Redesigning a minibinder for an Arc family protein

The target is an Arc family DNA-binding protein from Acinetobacter.

Target sequence: MEPTNLQVFMGEVNKTAKTETIGVYHQVPFRMSTWNFERLEGLRNYMSEPRNKVLNSLIEIALDQVFSELEKGDENIKNAILSECAKVNAIQKHDGSGDLDND

Starting binder sequence: SLSIEEIFERLMRFVEEFKEEVKSPEDIERFRKELRKEFRELLERSEEKELVTFQMKEVQNDSGDGEEEPEVLYYLIIRAGGITITITL

Structure prediction before any mutation:
Amino acid sequence: MEPTNLQVFMGEVNKTAKTETIGVYHQVPFRMSTWNFERLEGLRNYMSEPRNKVLNSLIEIALDQVFSELEKGDENIKNAILSECAKVNAIQKHDGSGDLDND
Amino acid sequence: SLSIEEIFERLMRFVEEFKEEVKSPEDIERFRKELRKEFRELLERSEEKELVTFQMKEVQNDSGDGEEEPEVLYYLIIRAGGITITITL
Repeated sequence: MEPTNLQVFMGEVNKTAKTETIGVYHQVPFRMSTWNFERLEGLRNYMSEPRNKVLNSLIEIALDQVFSELEKGDENIKNAILSECAKVNAIQKHDGSGDLDND
Repeated sequence: SLSIEEIFERLMRFVEEFKEEVKSPEDIERFRKELRKEFRELLERSEEKELVTFQMKEVQNDSGDGEEEPEVLYYLIIRAGGITITITL
């Protein structure tokens, strides 16, 4: 059975898993609260991984959970959010705004 | 320029050839380097760069006994145009 992204991440923490993601990345400036920043830095320093890689892993885990909960809830809300995702996808095809990179 | 379908086809063929050649952990590390290079080349030629991502996951499967050698599982996940394909090696 395929492990969840959280299980894979904990494997990376425990040195029993490795991951690599290649694709288009987007620059997203944001300000991180101190409590979140301290935990992120602790994790990435222990794991010896780049901050951006660990942050992307954590964001993916959070989004997986959110979208899993959307499947359980009001279908109209889920469909509205998926429609917004589709609009972002269409803009990217026309603009070519992302940069090819890897973690 | 390559369509998403052509990218999937080339990556799948690359993976099948690797399965025939793998004999050691060193072969797996060489595969990672070669696949990374191939994927980047395909993306540069792609019509839909923004819609394609590639993940490689290497996961040790704990036997739970501690006496058995751990099994290592490799997952390749390709996401393109709303489609996700997971390949276990």

Nothing here is measured; all structures and outcomes are computed predictions.

Q: Is the binder's K57I/V59M variant predicted to bind more strongly than the start?

A: Yes, and it becomes the incumbent, the best design so far and the base for the next step. On the binder's first strand, I57 gives up lysine's hydrogen bond to target N5 but still rests against target V8 and T19. Where V59 only grazed the target, M59 reaches target P3, Q7, V8 and A17. Nonpolar side chains probably suit this largely nonpolar patch.

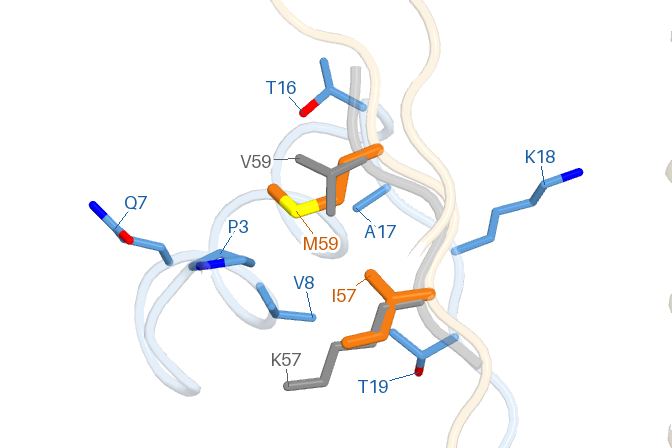
K57I/V59M near target P3, V8, A17 and T19, with old side chains gray, new ones orange and target residues blue. Dashes in these pictures mark polar contacts in a single prediction; the text follows the consensus of the predictions, so the two can differ.

Q: Would you keep E50G/E58A or drop it?

A: Drop it; predicted binding suffers. Binder loop residue E50 lies against target V24, Q92 and K93 and hydrogen-bonds to the K93 backbone. Glycine loses nearly all of this, the likelier cost, since binder A58 retains its backbone hydrogen bond with target K18.

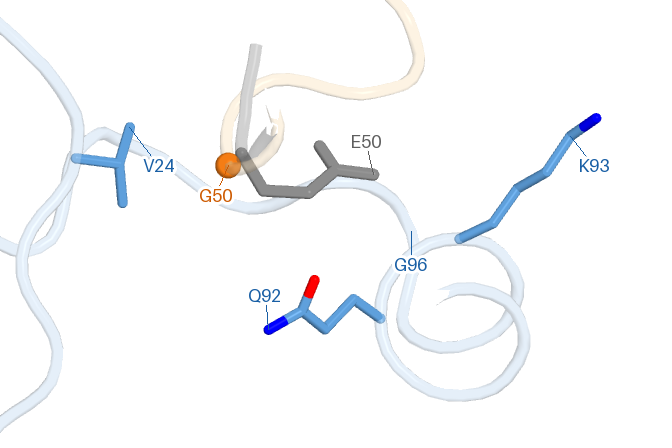
E50G near target V24, Q92 and K93.

Q: Does E16L/F54L/E58A bring about stronger binding than the incumbent's?

A: Yes, stronger binding is predicted, and all three substitutions carry forward. Binder strand positions 54 and 58 keep their backbone bonds to target I22 and K18, while position 16, in the first helix, has no lasting target contact before or after. The contacts leave this gain unexplained.

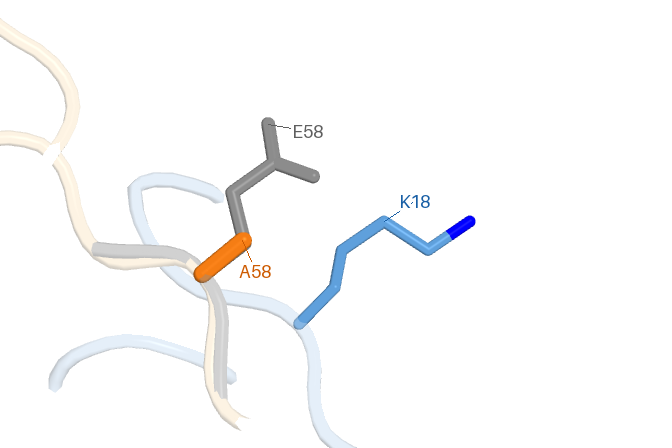
E58A beside target K18.

Q: How does L43K/E47Y/L51I stack up against the incumbent?

A: Behind it in modelled binding. In the binder's second helix, lysine gives up the nonpolar contact of L43 with target L100, a plausible cost. In the following loop, Y47 loses a faint touch on target K93, and position 51 shifts from target N89 to V24 and Q92, while binder E50 loses target V24.

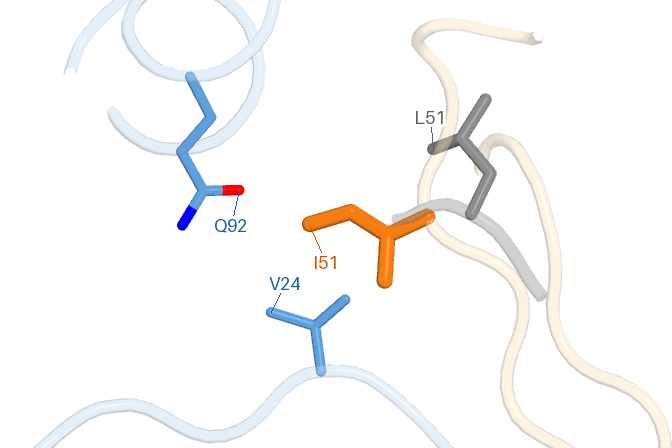
L51I near target V24 and Q92, with the old binder overlaid on the new pose.

Q: Would I57Y/Q60R/R79N be expected to raise or lower binding?

A: Lower it, by a lot, and the binder can no longer be placed reliably. Tyrosine may be too bulky for the space binder I57 fills by target V8 and T19. However, binder Q60 contacted target T16 and binder R79 brushed target N5, so the blame cannot be assigned.

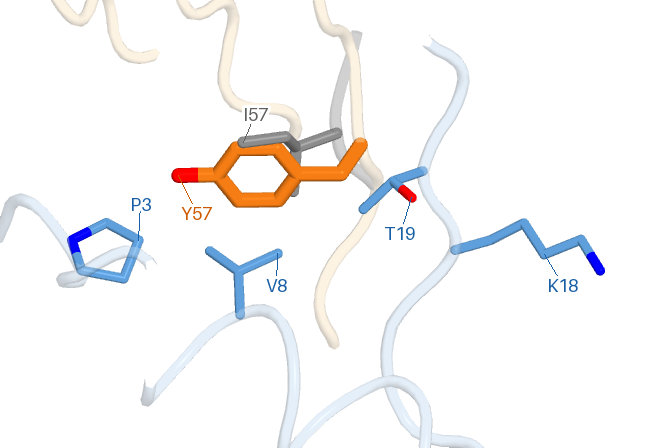
I57Y near target V8 and T19.

Q: True or false: F39M/E48G/I57V binds less tightly than the incumbent.

A: True, as predicted. Binder M39 still meets target I22, and the smaller V57 still meets target V8 and T19, but glycine removes the contact of binder E48 with target K93. Binder E50 trades target V24 for K93, and binder R79 gains a hydrogen bond to target N5. Thinner packing may outweigh that gain.

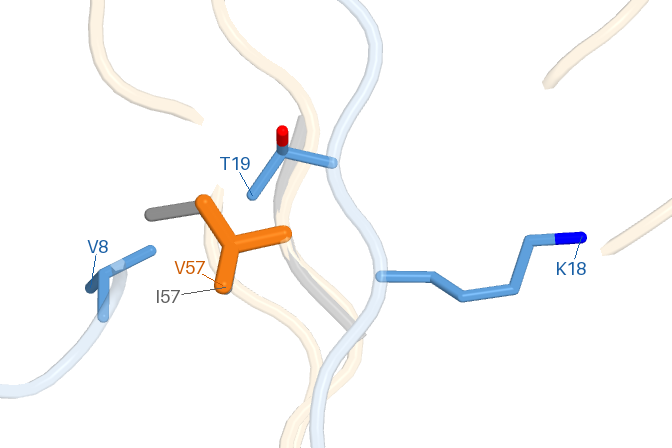
I57V near target V8 and T19.

Q: Is L51Q/L54K/I57L a stronger binder?

A: No, it is predicted to be far weaker, with no dependable arrangement on the target. The binder's former leucines contacted target N89 and I22, the latter through the backbone. Making them polar may hurt, as may reshaping binder residue 57 beside target V8 and T19.

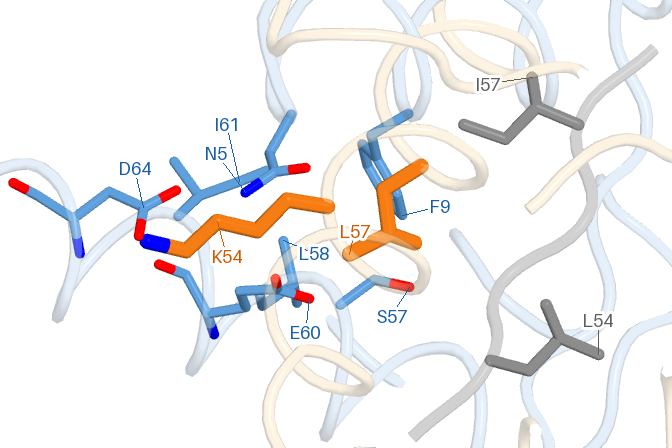
I57L/L54K overlaid on the earlier pose, with target N5, F9, E60 and I61.

Q: Would you keep F39W/E50K/V52L or drop it?

A: Either way; predicted binding hardly shifts, so the incumbent stays. Binder W39 adds a hydrogen bond to the target I22 backbone. Binder K50 leaves target Q92 for a salt bridge with target D95 and a bond to the S97 backbone, while binder L52 remains peripheral. Extra polar contacts need not help, perhaps because they replace bonds to water.

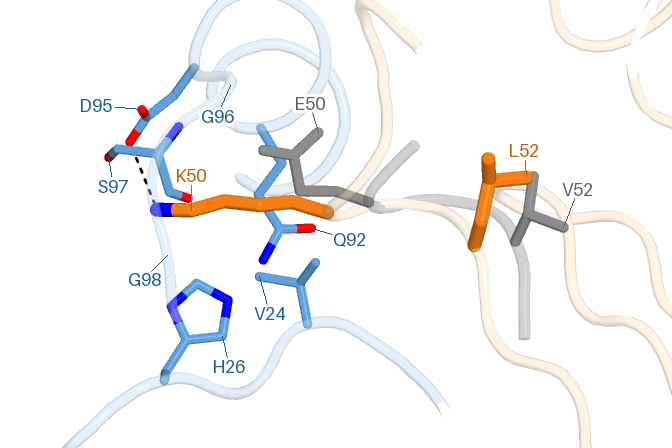
E50K/V52L near target V24, D95 and S97.

Q: Does F39W/L43I bring about stronger binding?

A: No, computed binding weakens. Binder W39 keeps phenylalanine's contact with target I22, but binder I43 loses target L100. Since F39W is tolerated in the previous step, suspicion falls on L43I, although the tryptophan also lacks its hydrogen bond here.

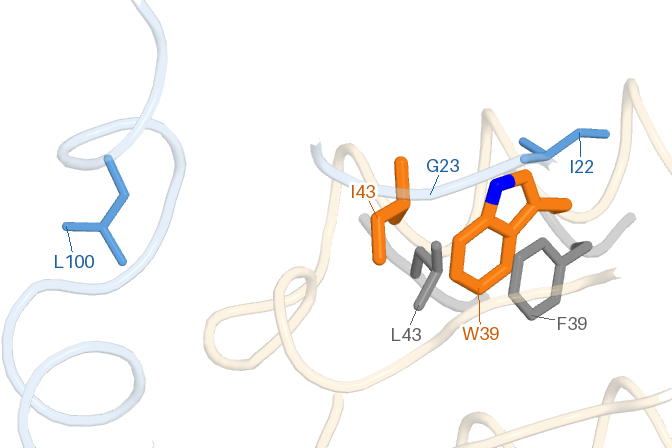
F39W/L43I near target I22 and L100.

Q: How does M59H/R79P compare with the incumbent?

A: Far behind in predicted binding, with no trustworthy complex to inspect. Polar histidine may fit poorly where methionine lay against target P3, V8 and A17. Proline, which lacks a backbone hydrogen-bond donor, may also disrupt the binder's second strand, where R79 only skimmed target N5.

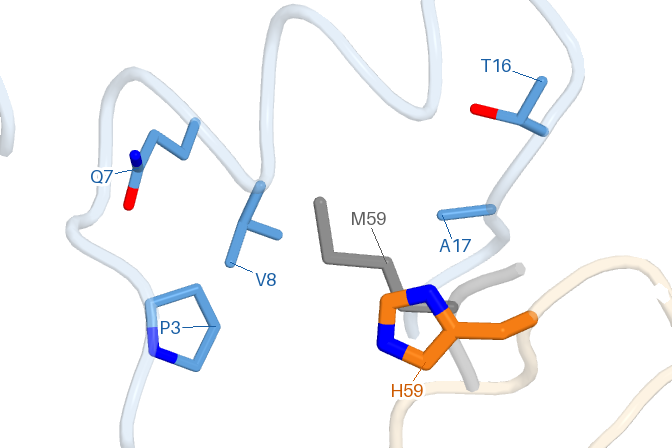
M59H near target P3, V8 and A17.

Q: Would L43F/E47P/I57M be expected to raise or lower binding?

A: Lower it sharply, leaving the binder's placement uncertain. The substitutions alter side chains that met target L100, V8 and T19, and put a rigid proline in the loop near target K93. Any of them could be responsible.

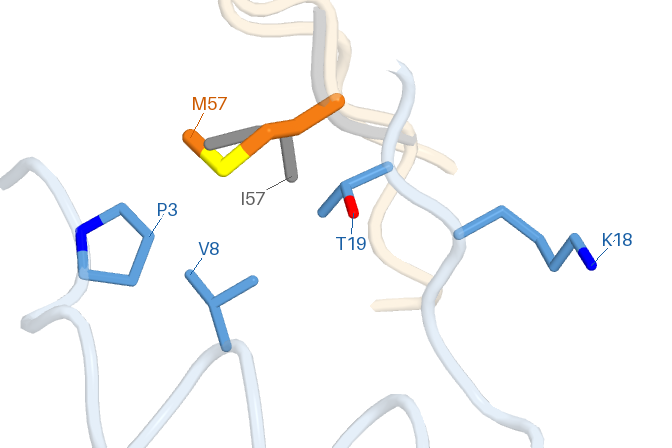
I57M near target V8 and T19.

Q: True or false: L51R/T53Q/Q55K binds less tightly than the incumbent.

A: False; it is predicted to bind more tightly and becomes the incumbent. Binder R51 retains contact with target N89, and two loosely engaged strand positions now take part. Binder Q53 leans on target T21, while binder K55 touches target T19, hydrogen-bonds to target N5 and forms a salt bridge with target E60. This charge pairing plausibly helps, though it is not tested alone.

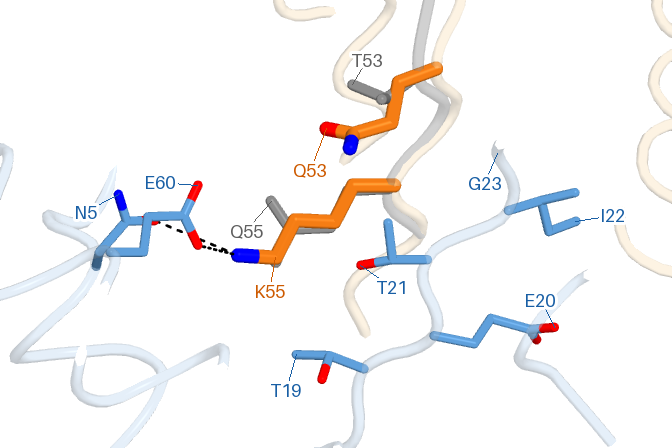
Q55K/T53Q near target N5, T19, T21 and E60.

Q: Is V52L/Y75W a stronger binder?

A: Yes, by prediction, and both substitutions are kept. On the binder's second strand, tryptophan covers target E2 as well as the P3 that tyrosine reached. Binder L52 stays marginal, and binder K49 gains target V24. Both of those features also appear with F39W/E50K/V52L, which brings no gain, so the larger ring is the likelier contributor.

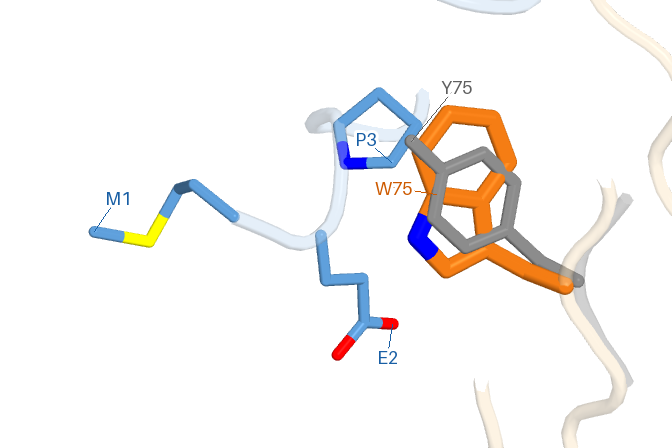
Y75W near target M1, E2 and P3.

Q: Would you keep E48Y/E50T/A58M or drop it?

A: Drop it; predicted binding suffers badly. Yet the binder loop still meets target K93, V24 and Q92, and T50 adds a hydrogen bond to the target Q92 backbone. Binder M58 and L54 gain packing against target K18 and I22, respectively. These contacts do not account for the loss.

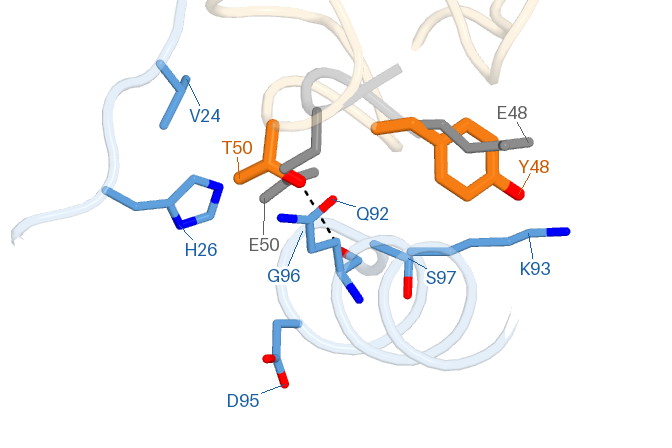
E50T/E48Y near target V24, Q92 and K93.

Q: Does Q53W/M56R bring about stronger binding?

A: No, modelled binding weakens greatly, and no reliable pose emerges. Binder Q53 and M56 lay against target T21 and E20. Arginine might look a natural partner for that glutamate, but either large replacement could disturb the pairing of the strands.

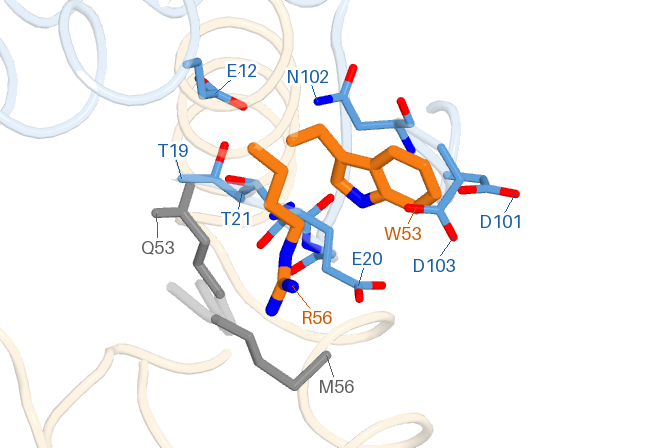
M56R/Q53W overlaid on the earlier pose, with target E20, T21 and I22.

Q: How does E48L/L54I/T86A stack up against the incumbent?

A: Far behind in predicted binding. Binder L48 keeps target K93 and adds Q92, and binder I54 retains its backbone bond to target I22. On the binder's third strand, A86 still touches target E2 but loses threonine's hydrogen bond. That loss, or removing a negative charge beside target K93, may matter.

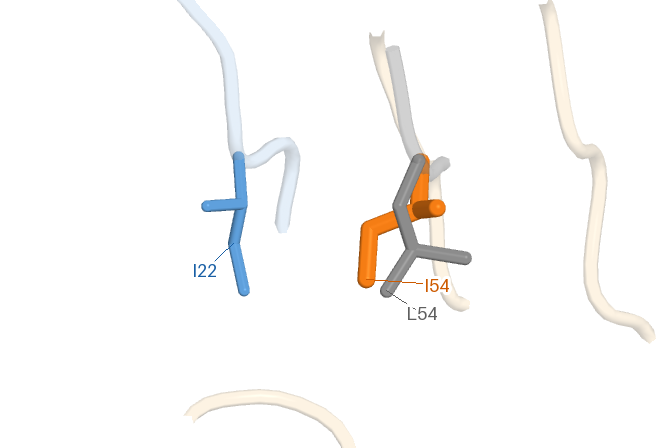
L54I beside target I22.

The best design overall is the incumbent after V52L/Y75W. It carries E16L/L51R/V52L/T53Q/F54L/Q55K/K57I/E58A/V59M/Y75W, has a confidently modelled interface and is predicted to bind far better than the start.

Final binder sequence: SLSIEEIFERLMRFVLEFKEEVKSPEDIERFRKELRKEFRELLERSEEKERLQLKMIAMQNDSGDGEEEPEVLYWLIIRAGGITITITL

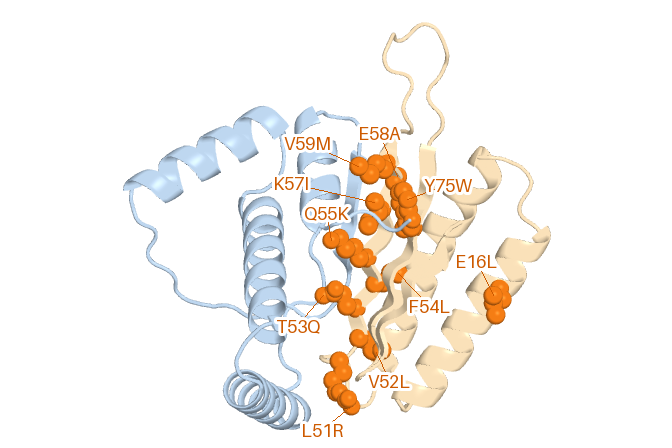
The final complex, with the target pale blue, the binder pale orange and side chains changed from the start as orange spheres.

The predictions favor a binder strand whose positions 54, 56, 58 and 60 pair through the backbone with target I22, E20, K18 and T16. Along it, they favor nonpolar I57 and M59 around target V8, methionine at 56, glutamine at 53 and a positive K55 facing target N5 and E60. Around it, they favor a broad aromatic at binder 75 and a hydrogen-bonding T86 near target E2. Binder R36 and F39 remain against target E20 and I22, and the loop's E48, E50 and R51 lie along the target helix bearing N89, Q92 and K93.

The predictions disfavor replacing binder L43, E48 or I57, putting glycine or proline in the contact loop, and placing histidine at 59 or bulkier residues at 53 and 56. Every step combines substitutions, so these preferences for single positions remain inferences.